# Recognition of LSm5 by a minibinder

The target is the eukaryotic U6 snRNA-associated Sm-like protein LSm5: MAATATTNPSQLLPLELVDKCIGSRIHIVMKSDKEIVGTLLGFDDFVNMVLEDVTEFEITPEGRRITKLDQILLNGNNITMLVPGGEGPEV

The starting binder has 84 residues: SEAEEIRRMVEILEDGREVIEKLLEQNRGNRYMQRAIKHMYNLVMRSLADPEEAHRKYRFGFVVVRDENGEIVAFIFKKLKRPQ

Predicted starting complex, target first:
Amino acid sequence: MAATATTNPSQLLPLELVDKCIGSRIHIVMKSDKEIVGTLLGFDDFVNMVLEDVTEFEITPEGRRITKLDQILLNGNNITMLVPGGEGPEV
Amino acid sequence: SEAEEIRRMVEILEDGREVIEKLLEQNRGNRYMQRAIKHMYNLVMRSLADPEEAHRKYRFGFVVVRDENGEIVAFIFKKLKRPQ
């Protein structure tokens, strides 16, 4: 399991590496205190992404909320970090 | 009411359709993204053609973040199969 390094965000996932993640689980950390784990179906140069079999983790004032979704299409502008093979947050 | 729920779902689908069509244009040469988006697009178009059936089968969500100028800076389109 790869540890997060300070230089990884600046070299965050060249498109070549993300291509190899198609069909695999990926963990997405968003700017808005949400994390998403799902199977990557596709993405583009702007890091818009389509995932399936999705689990969404949301931090709320009342605690952590978990939501299951069939598919999600999201804009990459909200993404802080991508982790290939993600299992979700440590809980 | 059921009619109000269906009308709201149609509004969500129309908004999602707009975003999806733009992504299809932006990704004309991207085979993986085209394939992934086209499945979602076909579902949206079939759902708009028969909203009552779609309402029985699915739940849709569209979350949009806009900046001060009203431009979309983020979006999440969600699809969930209804439990039966």

The site consists mostly of strands. The binder's second strand pairs with the target backbone from D70 to N75, while its first two helices cover a patch that includes target L41, F43, D44, V50 and L73.

All structures and binding effects here come from computational prediction, not laboratory measurement. Each variant is compared with its parent, the best design so far, and only improvements are carried forward.

## 1. F77D

Adding F77D to the binder should make binding weaker. In the parent, this second-strand residue shares a backbone hydrogen bond with target L73, but the variant cannot be placed reliably. Aspartate is charged and a poor strand former, so it may unsettle the pairing.

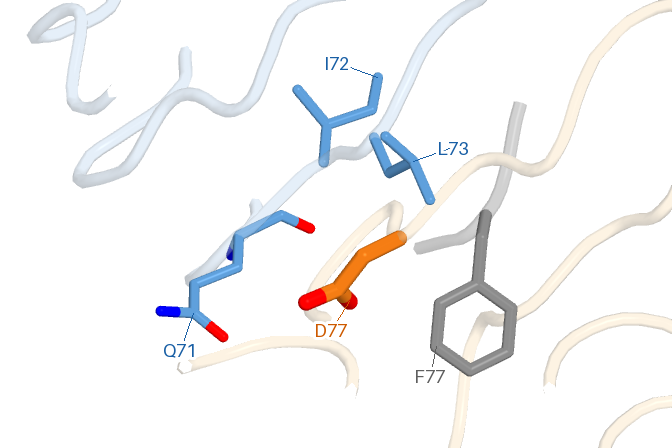
F77D overlaid on the parent's pose, with the old side chain gray, the new one orange, and target Q71, I72 and L73 blue. The close-ups each come from a single predicted structure, whose polar contacts are dashed; the text follows the consensus of the predictions, so the two can differ.

## 2. N27K and I37V

With N27K and I37V, the prediction is a worse binder. The parent's N27, in the first helix, hydrogen-bonds to target D44, and I37, in the second, grazes target V50. The variant has no dependable pose, and neither change can be blamed alone.

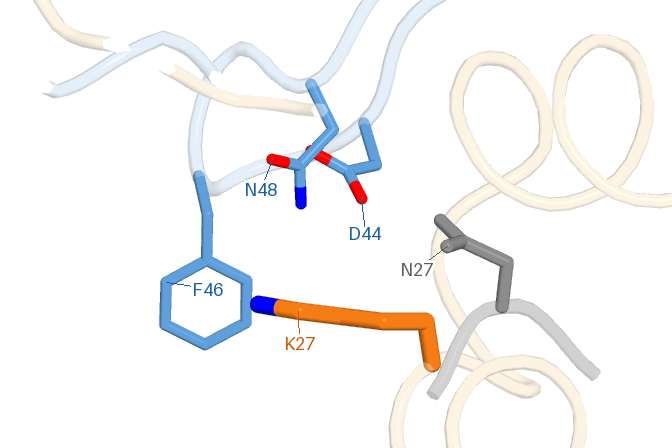
N27K overlaid on the parent's pose, near target D44, F46 and N48.

## 3. I37W and I76Y

Computed against the parent, I37W with I76Y is negative for binding. The original isoleucines brush target V50 and rest against target I72, respectively. Larger rings may crowd the interface, although the variant's placement is too uncertain to show this.

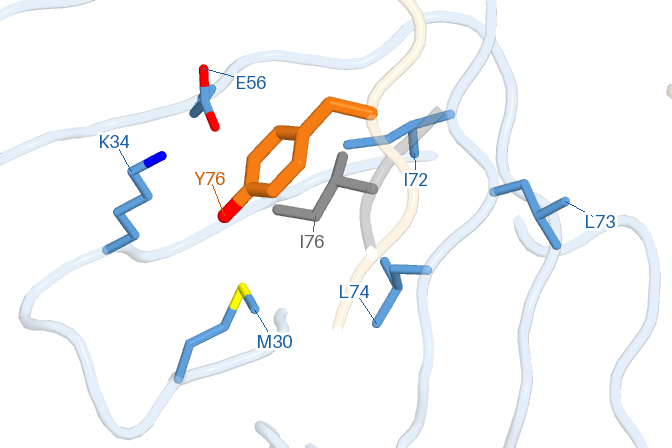
I76Y overlaid on the parent's pose, near target M30, I72 and L74.

## 4. K79I and L80A

When K79I and L80A enter the second strand, predicted affinity rises sharply. Position 79 gives up its salt bridge and packing with target D70 but keeps its backbone bonds to target D70 and Q71. A80 settles against target L69, which leucine only skimmed. Binder V73 and F75 gain backbone bonds to target N75, and binder I76 shifts from target I72 to L74.

Isoleucine's preference for strands may improve the pairing, though the changes are not tested separately. Both are carried forward.

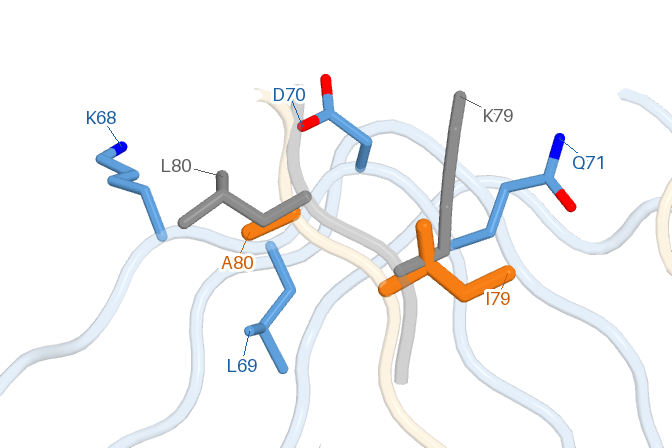
K79I and L80A beside target K68, L69, D70 and Q71.

## 5. I37L and A74D

The variant with I37L and A74D is modelled as an improved binder. L37 nestles against target V50 and L73, where isoleucine hardly reached V50. D74 replaces alanine's glancing contacts with a hydrogen bond to target N78, although binder V73 loses its bonds to target N75 and N77. Either the fuller hydrophobic packing or the new bond could explain the gain, and both changes are kept.

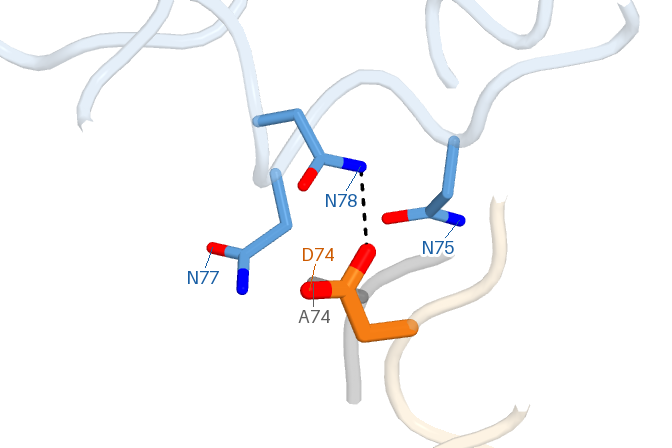
A74D beside target N75, N77 and N78.

## 6. R59Y and F77Y

Adding R59Y and F77Y is expected to leave binding about the same. Position 59, in the first strand, has no lasting target contact in either form. Y77 preserves the backbone bond to target L73, suggesting that another aromatic residue supports the strand where aspartate does not.

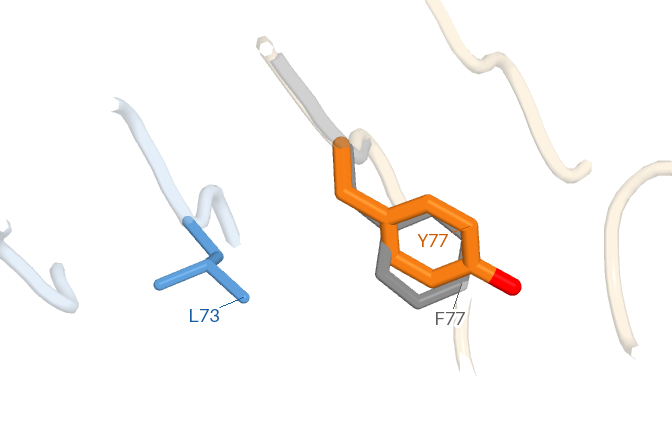
F77Y beside target L73.

## 7. Q26E and D74S

The prediction for Q26E with D74S is a neutral change. Position 26, in the first helix, stays out of steady contact. S74 loses the hydrogen bond to target N78, while binder V73 regains its bonds to target N75 and N77, perhaps in compensation.

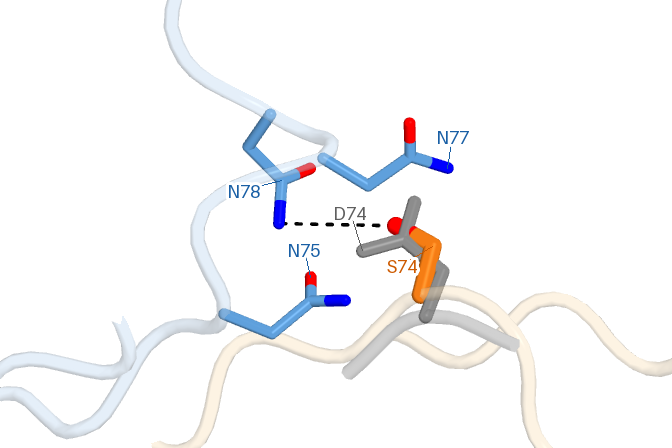
D74S beside target N75, N77 and N78.

## 8. K81R

Computed against the parent, K81R is flat for binding. Arginine loses lysine's packing against target D70 but retains the positive charge and the backbone bond to that residue, so the packing appears dispensable.

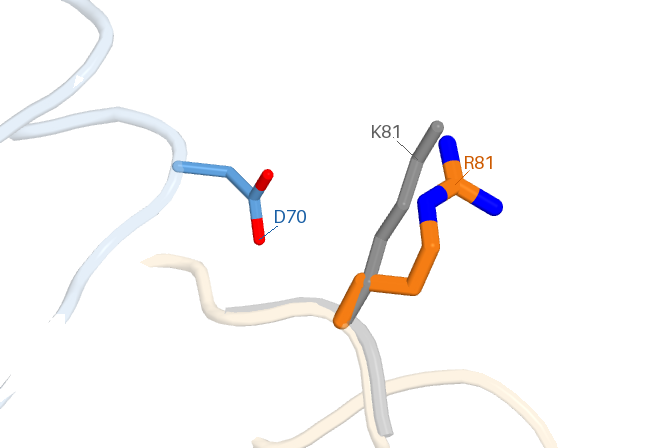
K81R beside target D70.

## 9. R31K and Y32N

When R31K and Y32N go into the second helix, predicted affinity holds. Neither residue at 31 engages the target steadily. N32 lies against target I22 as tyrosine does, so this contact seems not to need a ring.

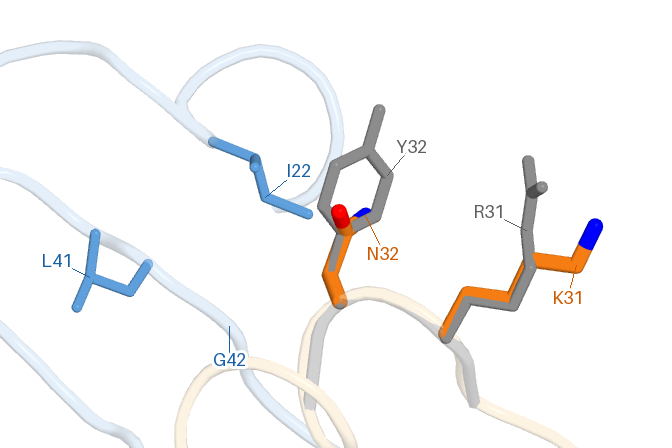
Y32N and R31K with target I22, L41 and G42.

## 10. Y32V and M33Y

The variant with Y32V and M33Y is modelled as equivalent to the parent. V32 still meets target I22. Y33 keeps methionine's contacts with target G42, F43 and V50, but exchanges target N48 for D44, to which it hydrogen-bonds. Meanwhile, binder N27 releases D44 and binder L37 leaves target L73, so gains and losses may cancel.

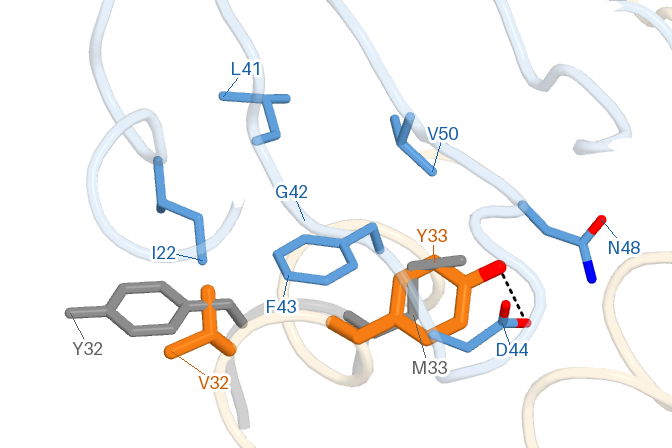
M33Y and Y32V with target I22, F43, D44 and V50.

## 11. D74L and F75Q

Adding D74L and F75Q should make little difference to predicted binding. Leucine trades the hydrogen bond to target N78 for packing against target M30, L74, G76 and N78. Glutamine does the reverse, losing phenylalanine's packing along target L73 to N75 while adding a hydrogen bond to N75. The backbone pairing survives, which may explain the tolerance.

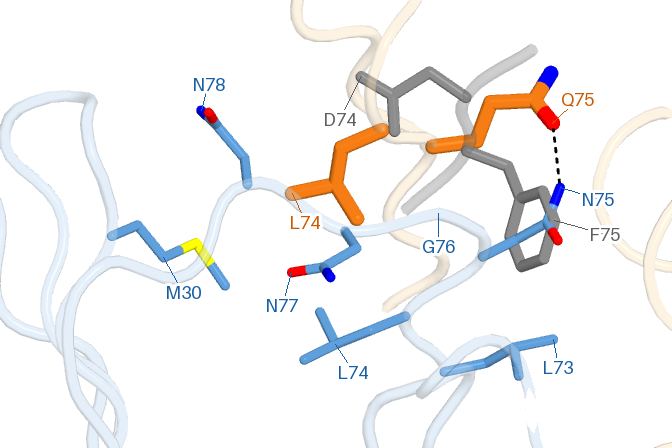
F75Q and D74L with target M30, L73, L74, N75 and N78.

## 12. N27I and D74E

With N27I and D74E, the prediction is a far worse binder. Isoleucine cannot reproduce asparagine's hydrogen bond to target D44, and E74 only brushes its former partner, target N78. The binder shifts, and its L37 leaves target V50. Since earlier variants tolerate replacing D74, N27I is the likelier cause, though it is not isolated.

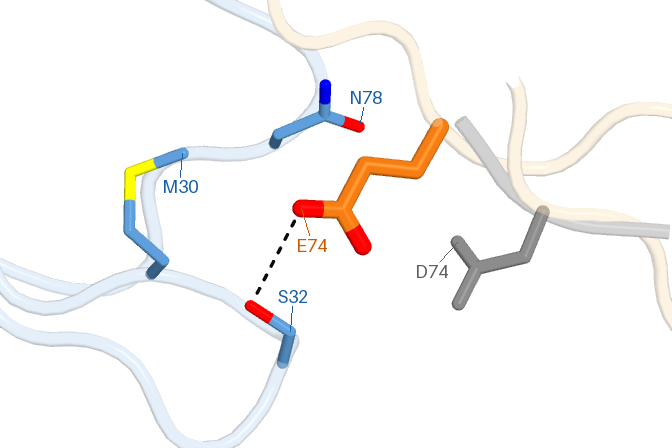
D74E near target M30, S32 and N78, with the parent overlaid on the variant's pose.

## 13. L43N and I76H

Computed against the parent, L43N with I76H is unfavorable for binding. Position 43, in the second helix, loses a faint contact with target Q71. H76 gives up isoleucine's packing against target I72 and N78 and merely grazes target L73. A polar ring may suit this largely hydrophobic spot poorly, but L43N could also contribute.

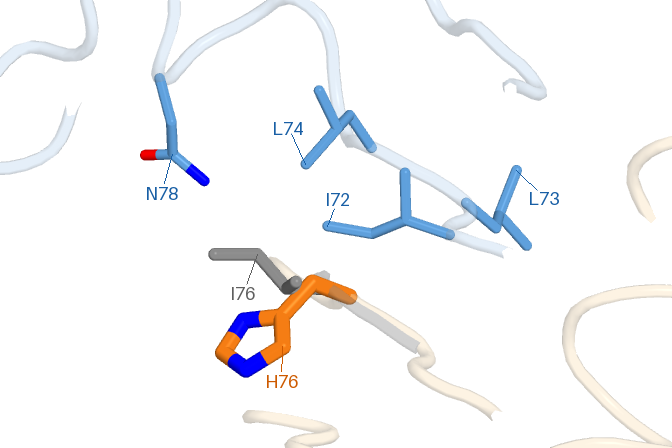
I76H beside target I72, L73, L74 and N78.

## 14. Y32N and R46K

When Y32N and R46K are put into the second helix, predicted affinity stays level. Asparagine again maintains the contact with target I22, and position 46 has no regular target partner before or after.

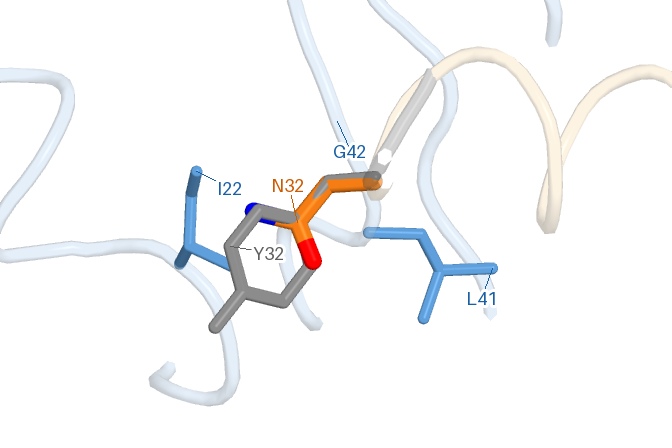
Y32N with target I22, L41 and G42.

## 15. N30M and I79Y

The variant with N30M and I79Y is modelled as a severely compromised binder. In the loop between the helices, methionine loses asparagine's hydrogen bond to the backbone of target F43. Y79 loses the pairing with target D70 and Q71, and the binder moves. Two separate anchors go together, so either change could be responsible.

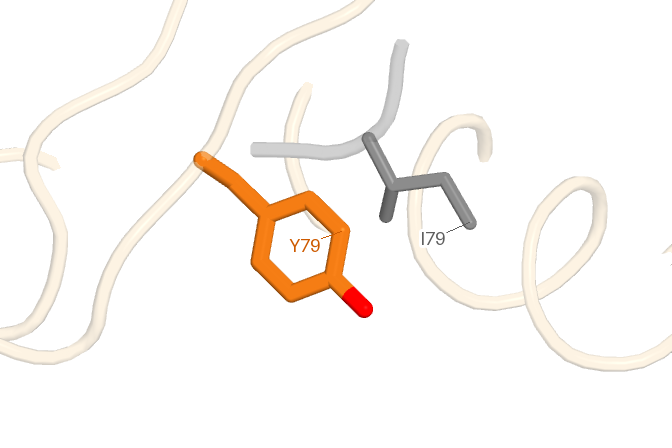
I79Y, with the parent overlaid on the variant's pose and no target residue near enough to draw.

## 16. F62A

Adding F62A is predicted to make binding tighter. This first-strand position has no persistent target contact with either side chain. Binder L23 regains packing against target N48, hinting at an indirect adjustment, but the contacts do not establish a cause. The change is kept.

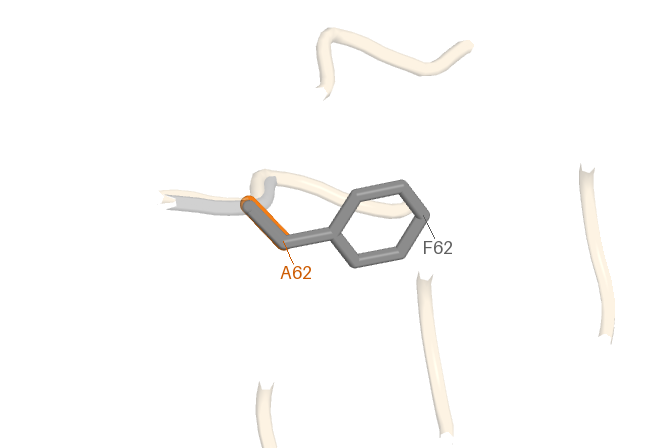
F62A, with no target residue near enough to draw.

## What the target favors

The best design combines I37L, F62A, A74D, K79I and L80A, and is predicted to bind far better than the start, with a confidently modelled interface: SEAEEIRRMVEILEDGREVIEKLLEQNRGNRYMQRALKHMYNLVMRSLADPEEAHRKYRFGAVVVRDENGEIVDFIFKIAKRPQ

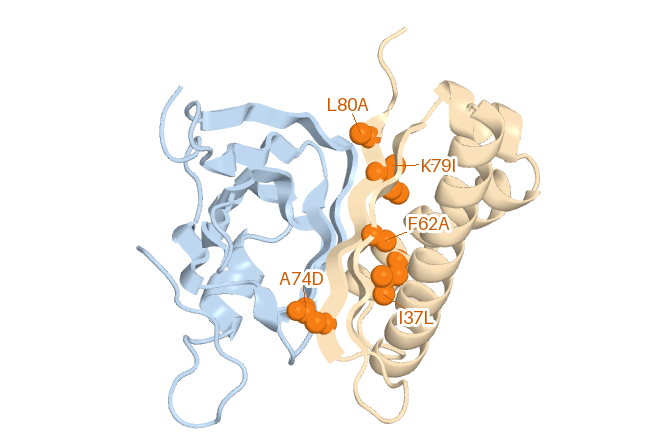
The final complex, with the target pale blue, the binder pale orange and the changed side chains as orange spheres.

The predictions favor a binder strand paired through positions 75, 77 and 79 with target N75, L73, Q71 and D70. They support isoleucine at 76, an aromatic residue at 77, and isoleucine at 79 together with alanine at 80. Beside the strand, binder L23, M33, A36, L37 and M40 give hydrophobic cover around target V50 and L73, while binder N27 and N30 supply short polar links to target D44 and F43.

Binder positions 32 and 74 accept varied side chains, and alanine is preferred to phenylalanine at 62, outside the interface. The predictions argue against aspartate at 77. Less certainly, because the changes come in pairs, they also discourage replacing either asparagine or placing bulky rings at 37, 76 or 79.